Q: The target is an HTH hxlR-type domain-containing protein from Bacteroidota: MKNSVCSLHATMELIGGKWKPLLLFHLLEGPQRSGVLQRMVPEISNKMFTQTMRELEHDQLLTRTVHAAVPPQVDYDLTTLGKSLAPILRDLDQWGKQFIS

The starting design is an antibody Fv: VH: QVQLVQSGAEVKKPGASVKVSCKASGYSSKARRVNWMRQAPGQGLEWMGWIHIIIGGPTYADKFQGRVTFTLDTSISTAYMELSRLRSDDTAVYYCARERFLSGQYAAISIWGQGTLVTVSS VL: DVVMTQSPLSLPVTLGQPASISCRSSQSLLDIDGFTDLHWYLQKPGQSPQLLIYEVSNRFSGVPDRFSGSGSGTDFTLKISRVEAEDVGVYYCMQSLQTPYTFGQGTKLEIK

Modelled complex:
């Protein structure tokens, strides 16, 4: 029996959940230092941040760069695929503005 | 429970190509990559590369770059590995395996197909 | 490429006795986020590999607690507290820190 694969299902597998769209949205501004990015999503725990970033990296939506410094510095940046989410994420943000006073 | 079922054994002549299929059955939450490995008779395991099950975008080990192609048919939950310009030293059992997050923090290759023997002989 | 070196390559063990397998990597497997991408597999005779231990010390679902993993950096150990007949096969360590993923040469465990 053939079932149509719902394309929204694939989207939710890649970017669904509480934290992924928020972190991706803030990376639209360009590369972000790990600590700076985490503070842009103030309720995320260190454990959840690390998990979420590893998932996004494994799904090829961002890259992680470790700079040789003391202490080491970690930057995140969107891939070309990750950047292609920009119109979608901006429309979600725009839609959400009606609920913020 | 996920199972990976691979296509049957193949005998090929040098210079030919082989295409091995790997069909997933069952639900597979958190699965992201299909990895391909091979094992020559009496030898250890060798990683050939992976393909992402949603995005595609294969990554190949340098040794196989230019000779191997990974593809997907998501409509039938099947991954494919095609190896071209076969040589006698390509005789091996070829495995597909799913990489997934096991605890939300750890990624590991956890579920393996049964293997496909490819024999290359003149 | 990260080279994974196992010892011993052949491990005859008396049933009920402990066994220990060493794996050494050519570079540290510690990721900056604190993960160590070192895993252990068992390939029983005539079967495909199966995951035993992931991320150094975590037992995969269904793996008996007589299996344990330890180590850090470049030196890792798989221990079997009491070897049973079903433990016969070839054990591989594997790193997934960077591509290409690489395996050790294998350790063949046999009951003597």
């Amino acid at each position: 029996m053939k079932n149509s694969v719902c394309s929204l299902h694939a989207t939710m597998e890649l970017i669904g959940g509480k934290w992924k769209p928020l972190l991706l949205f803030h990376l639209l501004e360009g590369p972000q230092r790990s600590g700076v990015l985490q503070r842009m999503v103030p309720e995320i725990s260190n454990k959840m941040f690390t998990q979420t970033m590893r998932e996004l990296e494994h799904d090829q939506l961002l890259t992680r760069t470790v700079h040789a410094a003391v202490p080491p510095q970690v930057d995140y940046d969107l891939t070309t695929l990750g950047k292609s989410l920009a119109p979608i994420l901006r429309d979600l943000d725009q839609w959400g503005k009606q609920f913020i006073s | 429970q996920v199972q990976l079922v691979q296509s049957g054994a193949e005998v090929k002549k040098p210079g030919a190509s082989v295409k091995v299929s790997c069909k997933a059955s069952g639900y597979s939450s958190k699965a992201r990559r299909v990895n391909w490995m091979r094992q020559a008779p009496g030898q250890g395991l060798e990683w050939m590369g992976w393909i992402h099950i949603i995005i595609g975008g294969p990554t190949y080990a340098d040794k196989f770059q230019g000779r191997v192609t990974f593809t997907l048919d998501t409509s039938i939950s099947t991954a494919y590995m095609e190896l071209s310009r076969l040589r006698s030293d390509d005789t091996a059992v070829y495995y597909c395996a799913r990489e997934r997050f096991l605890s939300g923090q750890y990624a590991a290759i956890s579920i393996w197909g049964q293997g496909t023997l490819v024999t290359v002989s003149s | 490429d990260v080279v994974m070196t196992q010892s011993p390559l052949s491990l005859p063990v008396t049933l009920g006795q402990p066994a220990s397998i060493s794996c050494r990597s050519s570079q540290s497997l510690l990721d900056i986020d604190g993960f160590t991408d070192l895993h252990w597999y068992l390939q029983k005779p005539g079967q495909s590999p199966q995951l035993l231990i992931y991320e150094v010390s975590n037992r995969f679902s269904g793996v008996p607690d007589r299996f344990s993993g330890s180590g850090s950096g470049t030196d890792f150990t798989l221990k079997i507290s009491r070897v049973e007949a079903e433990d016969v096969g070839v054990y591989y360590c594997m790193q997934s820190l960077q591509t290409p993923y690489t395996f050790g040469q294998g350790t063949k465990l046999e009951i003597k």

How does it sit?

A: Every structure and outcome here is computed, and nothing is measured. Numbering is sequential along each chain; binder residues carry VH or VL, and all others are the target's.

VH covers a helical face. VH Arg32 forms salt bridges with Glu13 and Asp59, VH Ile54 and VH Ile55 rest against Leu14, and VH Phe101 lies over Glu55 and His58. Aspartates in VL CDR1 pair with Arg54 and Arg64.

Q: What happens in the first round, with VH His52 to Lys?

A: The histidine hydrogen-bonds to Asp59, and replacing it brings a large predicted loss. The variant cannot be placed reliably, but a flexible lysine may fail to reproduce the ring's fit.

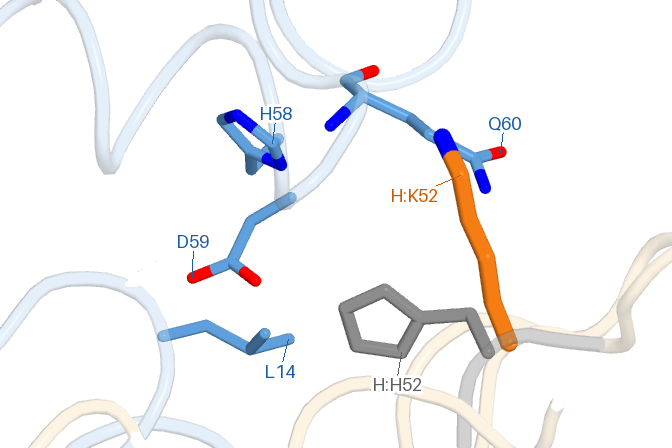
VH His52 to Lys is overlaid on the earlier pose near His58 and Asp59, with the old side chain gray, the new orange and target residues blue. Throughout, dashed lines are the polar contacts of just the one model drawn; the text counts only contacts that most of the models share.

Q: And VH Arg33 to Ile with VH Gly56 to Glu?

A: The arginine lies against His58 and hydrogen-bonds to it; the glycine grazes Gln60. This is a poorer predicted binder. Its pose is uncertain, and either mutation could be responsible.

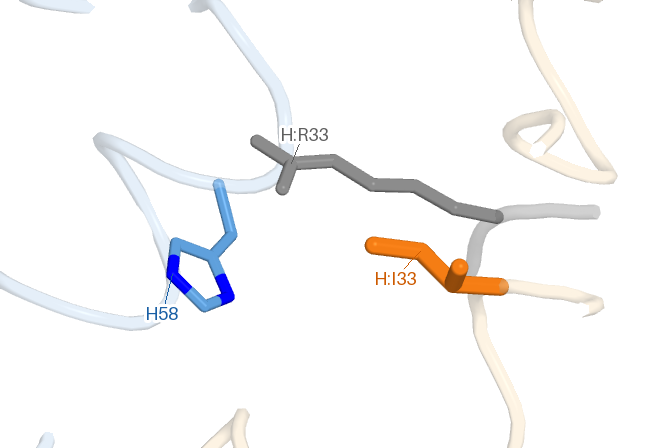
VH Arg33 to Ile is shown beside His58.

Q: What about VH Arg33 to Lys with VL Leu30 to Val?

A: Of these, only the arginine has a steady partner, His58. The modelled interface deteriorates. No dependable pose emerges, though keeping the positive charge seems insufficient in this pairing.

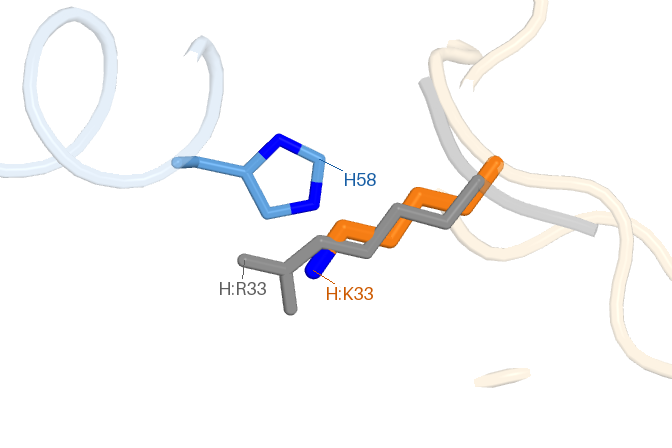
VH Arg33 to Lys appears next to His58.

Q: Suppose VH Arg33 to Leu comes with VH Gly104 to Ala?

A: The arginine holds His58, and the glycine's backbone hydrogen-bonds to Gln51. A predicted loss follows. Either contact might suffer, but the placement is too uncertain to tell.

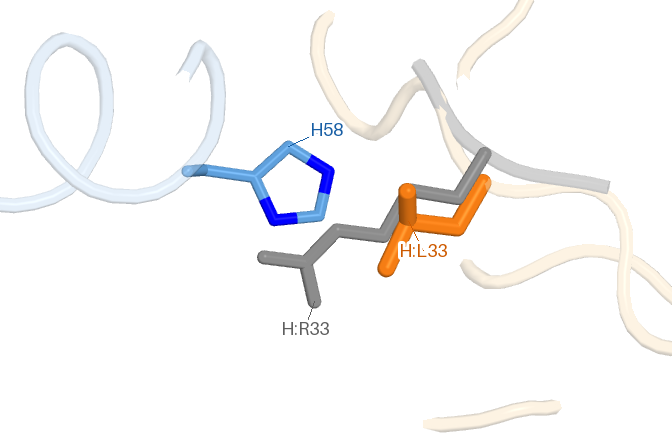
VH Arg33 to Leu is drawn with His58.

Q: How does VH Arg33 to His fare with VH His52 to Asn?

A: The originals bond to His58 and Asp59, respectively. The modelled interface deteriorates sharply, leaving no trustworthy pose. Both variants lacking VH His52 do especially badly, suggesting its ring matters.

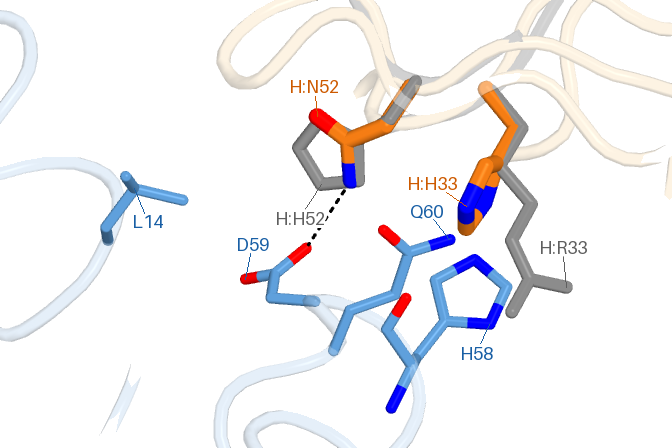
VH His52 to Asn and VH Arg33 to His appear near His58 and Asp59.

Q: And VH Ile55 to Arg?

A: The isoleucine nestles among Leu14, Asp59 and Leu81. Arginine makes a poorer predicted binder. Its position is unresolved, but a charge probably suits those leucines badly.

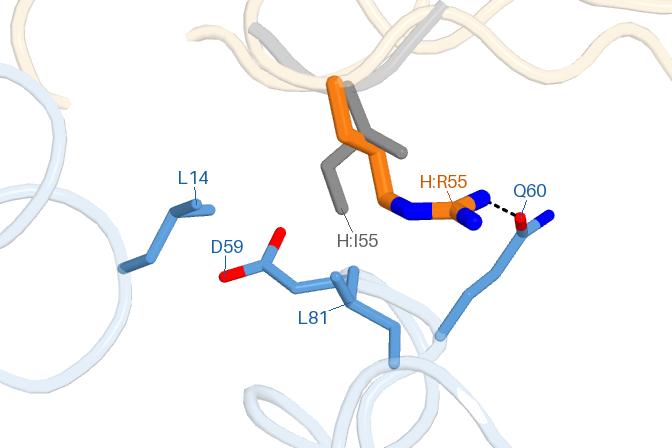
VH Ile55 to Arg is shown with Leu14, Asp59 and Leu81.

Q: What of VH Arg33 to Lys with VL Asp31 to Glu?

A: The arginine engages His58, and the aspartate pairs with Arg64. The prediction is essentially unchanged, so the start remains the current lead. Lysine only brushes His58, while the longer glutamate reaches both Arg54 and Arg64, and VL Asp33 adds a bridge to Arg54. These effects may cancel.

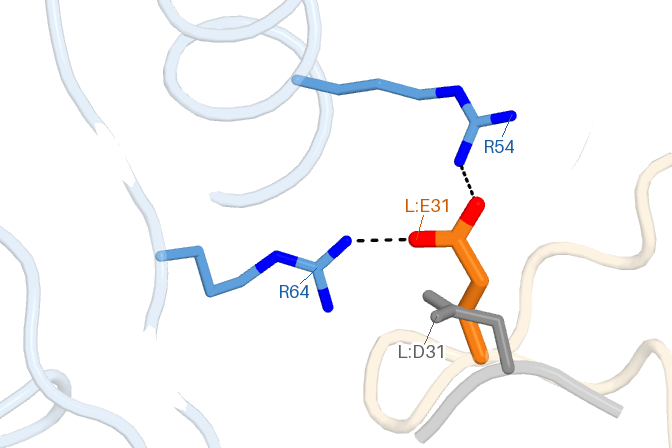
VL Asp31 to Glu appears with Arg54 and Arg64.

Q: What does VH Gln105 to Gly do?

A: The glutamine leans on Lys47 and Gln51. Removing its side chain gives a predicted gain, and this becomes the current lead. Glycine makes little contact, but VH Tyr27 and the VH Lys30 backbone now bond to Glu13. VH Glu99 settles against His58, although VH Arg33 loses a hydrogen bond there. Less bulk may let the loops seat differently.

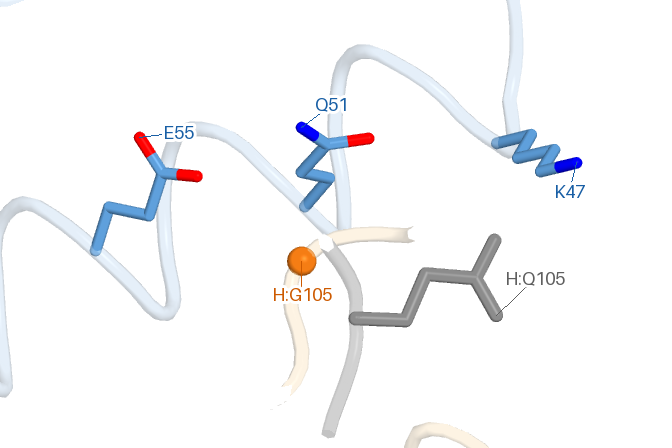
VH Gln105 to Gly is drawn near Lys47, Gln51 and Glu55.

Q: From there, what about VH Lys30 to Thr with VH Phe101 to Tyr?

A: The lysine's backbone bonds to Glu13; the phenylalanine covers Glu55, His58 and Asp59. The modelled interface deteriorates. Tyrosine adds hydrogen bonds to Asp59 and the Glu55 backbone, but threonine has no lasting contact. Losing Glu13 or burying a hydroxyl may outweigh those bonds.

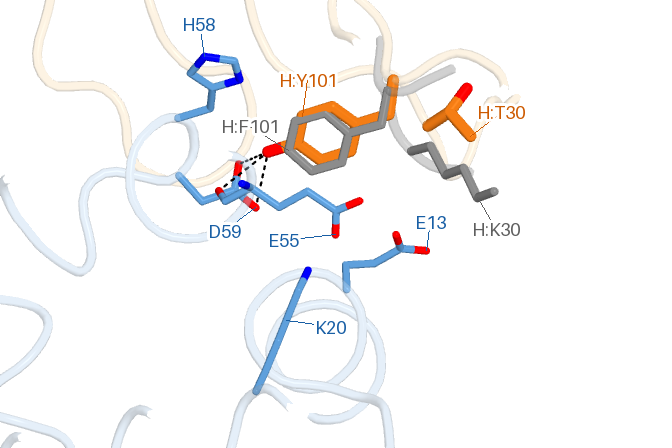
VH Phe101 to Tyr and VH Lys30 to Thr appear with Glu13, Glu55 and Asp59.

Q: And VL Asp31 to Trp with VL Phe35 to Thr?

A: The aspartate bridges to Arg64, and the phenylalanine rests on Thr50 and Arg54. The result is a predicted loss. The replacements only skim those arginines, and some VH contacts with Glu13 and His58 vanish. Lost charge pairing and packing probably contribute.

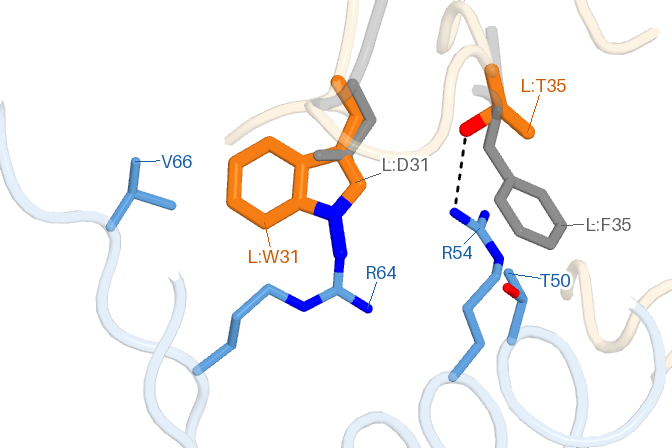
VL Asp31 to Trp and VL Phe35 to Thr are shown near Thr50, Arg54 and Arg64.

Q: How about VH Ser29 to Val with VH Glu99 to Asp?

A: The serine grazes Glu13, while the glutamate hydrogen-bonds to His58. The pair makes a poorer predicted binder. Valine presses against Glu13, but neighbouring hydrogen bonds to that residue disappear, and aspartate seems too short to hold His58.

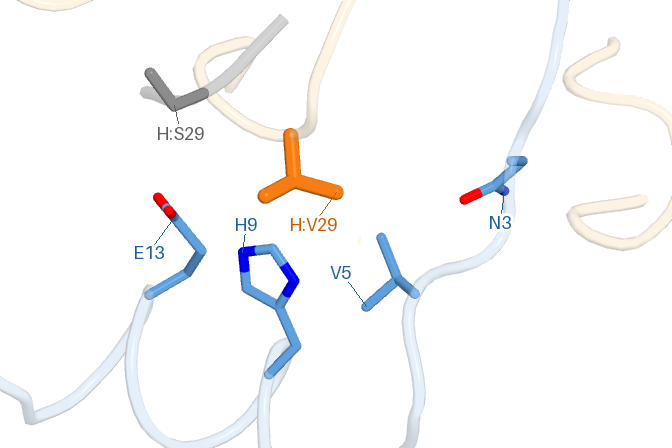
VH Ser29 to Val is drawn near His9 and Glu13.

Q: What comes of VH Tyr27 to Asn with VH Ala107 to Ile?

A: The tyrosine bonds to His9 and Glu13; the alanine scarcely reaches His58. The modelled interface improves, and both mutations join the current lead. Asparagine has no steady partner, but isoleucine fits against Arg54 and His58, and the VH Gly105 backbone bonds to Arg54. Filling that space plausibly helps, though neither mutation is tested alone.

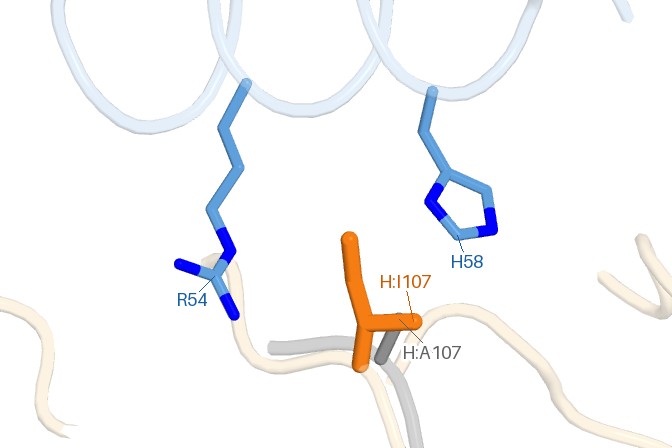
VH Ala107 to Ile appears beside Arg54 and His58.

Q: And VL Phe35 to Tyr?

A: The ring lies against Thr50 and Arg54. Predicted binding stays about level, so the current lead stands. Tyrosine keeps the same contacts, its hydroxyl apparently adding little.

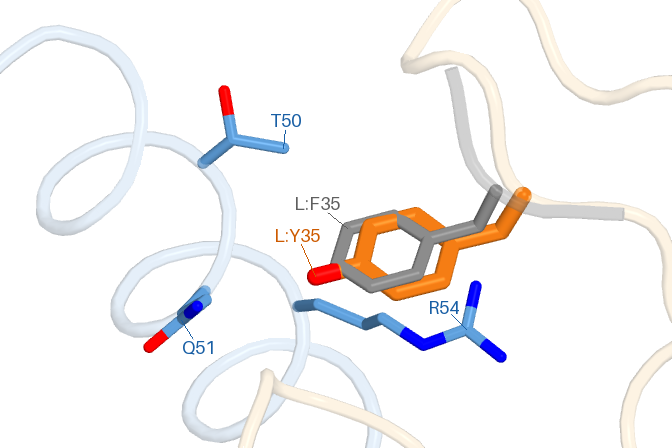
VL Phe35 to Tyr is shown with Thr50 and Arg54.

Q: What about VH Leu102 to Lys with VH Gly105 to Gln?

A: The leucine has no stable contact, and the glycine's backbone bonds to Arg54. This round yields a predicted loss. Glutamine bonds to Gln51 instead, and surrounding contacts shuffle, with VH Lys30 releasing Glu13. That fits a preference for glycine, although the new lysine may contribute.

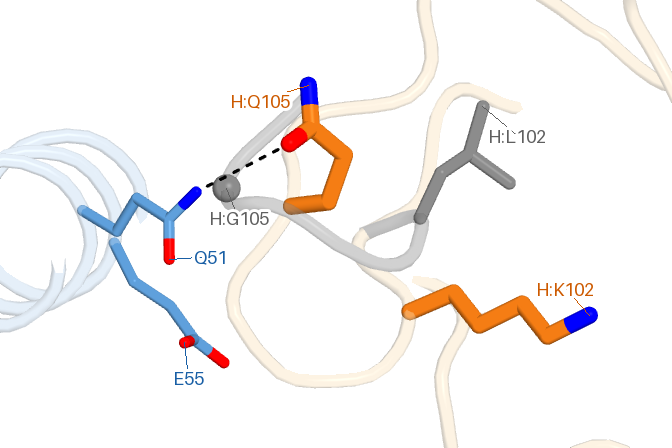
VH Gly105 to Gln and VH Leu102 to Lys appear with Gln51 and Glu55.

Q: Suppose VH Arg33 to Lys accompanies VH Ile107 to Leu?

A: The arginine now bonds to the His58 backbone, and the isoleucine touches Arg54 and His58. The modelled interface deteriorates. Lysine hardly meets His58, leucine loses Arg54, and hydrogen bonds from VH Glu99 and VH Gly105 go. Shape seems to matter even when chemistry is conserved.

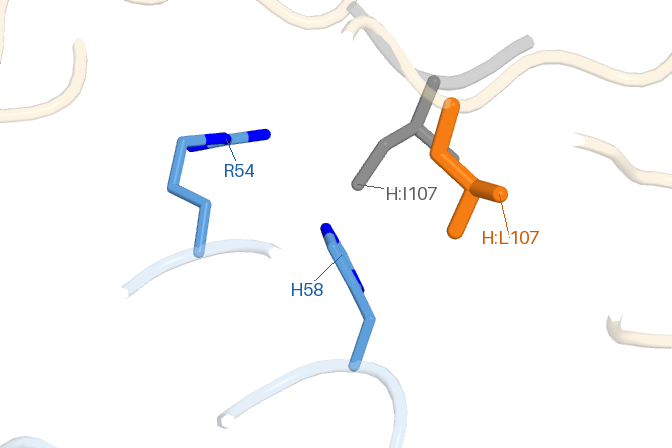
VH Ile107 to Leu is drawn beside Arg54 and His58.

Q: And VH Arg32 to Ser with VH Phe101 to Gln?

A: The arginine bridges Glu13 and Asp59; the phenylalanine spans Glu55, His58 and Asp59. The predicted loss is large. Serine merely brushes His58, and glutamine bonds to Glu55, probably a poor trade for salt bridges and aromatic packing.

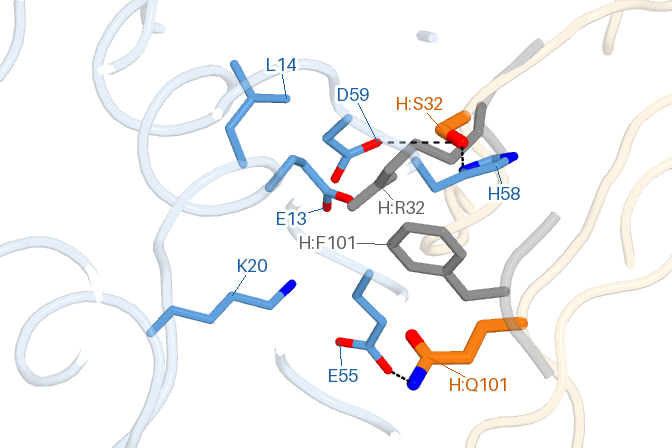
VH Arg32 to Ser and VH Phe101 to Gln appear near Glu13, Glu55, His58 and Asp59.

Q: How does VH Arg33 to Lys do with VL Glu55 to Lys?

A: The arginine holds His58, and VL Glu55 pairs with Arg54 in the current lead. This is a far poorer predicted binder. VH Lys33 still touches His58, but VL Lys55 finds no partner, and several VH contacts lapse. Charge reversal near Arg54 likely explains much, since other VH Lys33 variants suffer less.

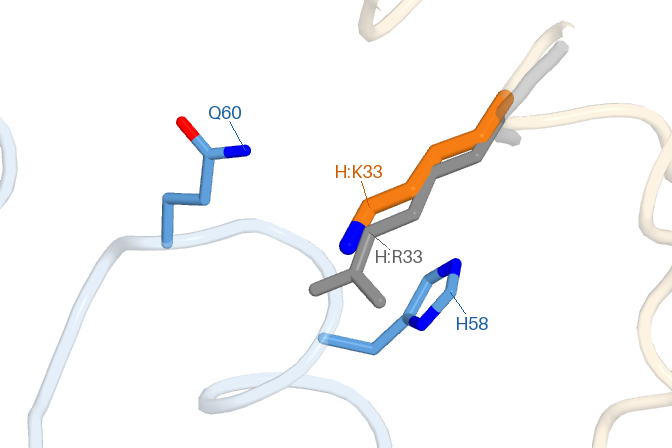
VH Arg33 to Lys is shown with His58 and Gln60.

Q: What about VH Val34 to Ser with VL Leu97 to Lys?

A: Neither residue steadily touches the target. There is a predicted gain, and both mutations enter the current lead. The replacements make no steady contact either, so contacts do not explain the result.

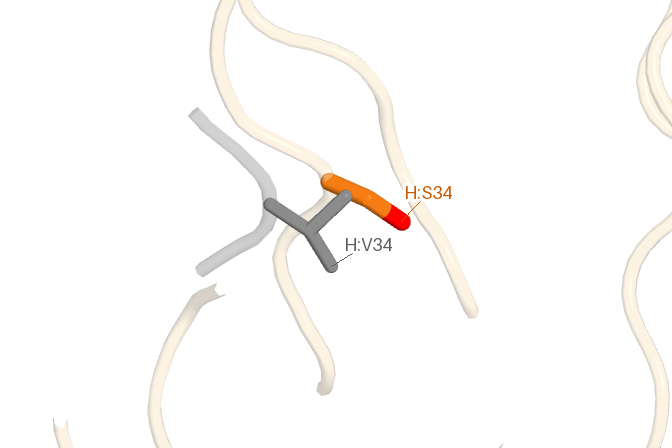
VH Val34 to Ser is shown with no target residue close enough to draw.

Q: Which design ranks best overall?

A: It carries VH Tyr27 to Asn, VH Val34 to Ser, VH Gln105 to Gly, VH Ala107 to Ile and VL Leu97 to Lys. It is a far better predicted binder than the start, with a confidently modelled interface.

Its sequence is: VH: QVQLVQSGAEVKKPGASVKVSCKASGNSSKARRSNWMRQAPGQGLEWMGWIHIIIGGPTYADKFQGRVTFTLDTSISTAYMELSRLRSDDTAVYYCARERFLSGGYIAISIWGQGTLVTVSS VL: DVVMTQSPLSLPVTLGQPASISCRSSQSLLDIDGFTDLHWYLQKPGQSPQLLIYEVSNRFSGVPDRFSGSGSGTDFTLKISRVEAEDVGVYYCMQSKQTPYTFGQGTKLEIK

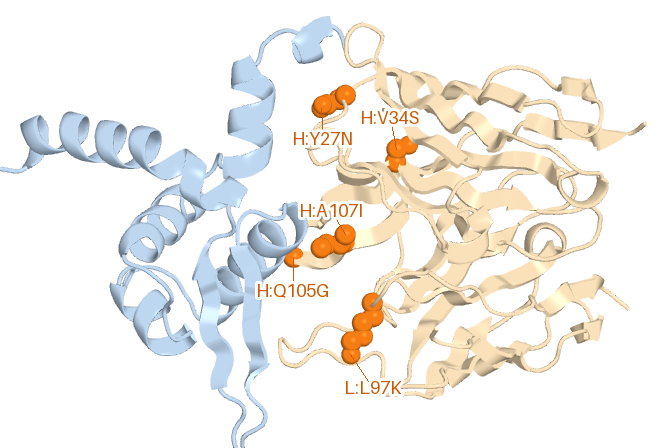
The final complex shows the target in pale blue, the binder in pale orange and the changed side chains as orange spheres.

Q: What does this target want from a binder?

A: The predictions favor matched charges: VH Arg32 against Glu13 and Asp59, and acidic residues at VL positions 31, 33, 37 and 55 facing Arg54 and Arg64. Around His58 and Asp59, they favor VH Arg33, VH His52 and VH Glu99 for hydrogen bonds, with VH Phe101 and VH Ile107 for packing. Hydrophobic VH Ile54 and VH Ile55 suit the Leu14 patch, an aromatic ring suits VL position 35, and glycines at VH positions 104 and 105 offer backbone bonds.

They argue against positive charge near Arg54 or the leucine patch, replacing VH His52, and shortening the side chains that reach His58.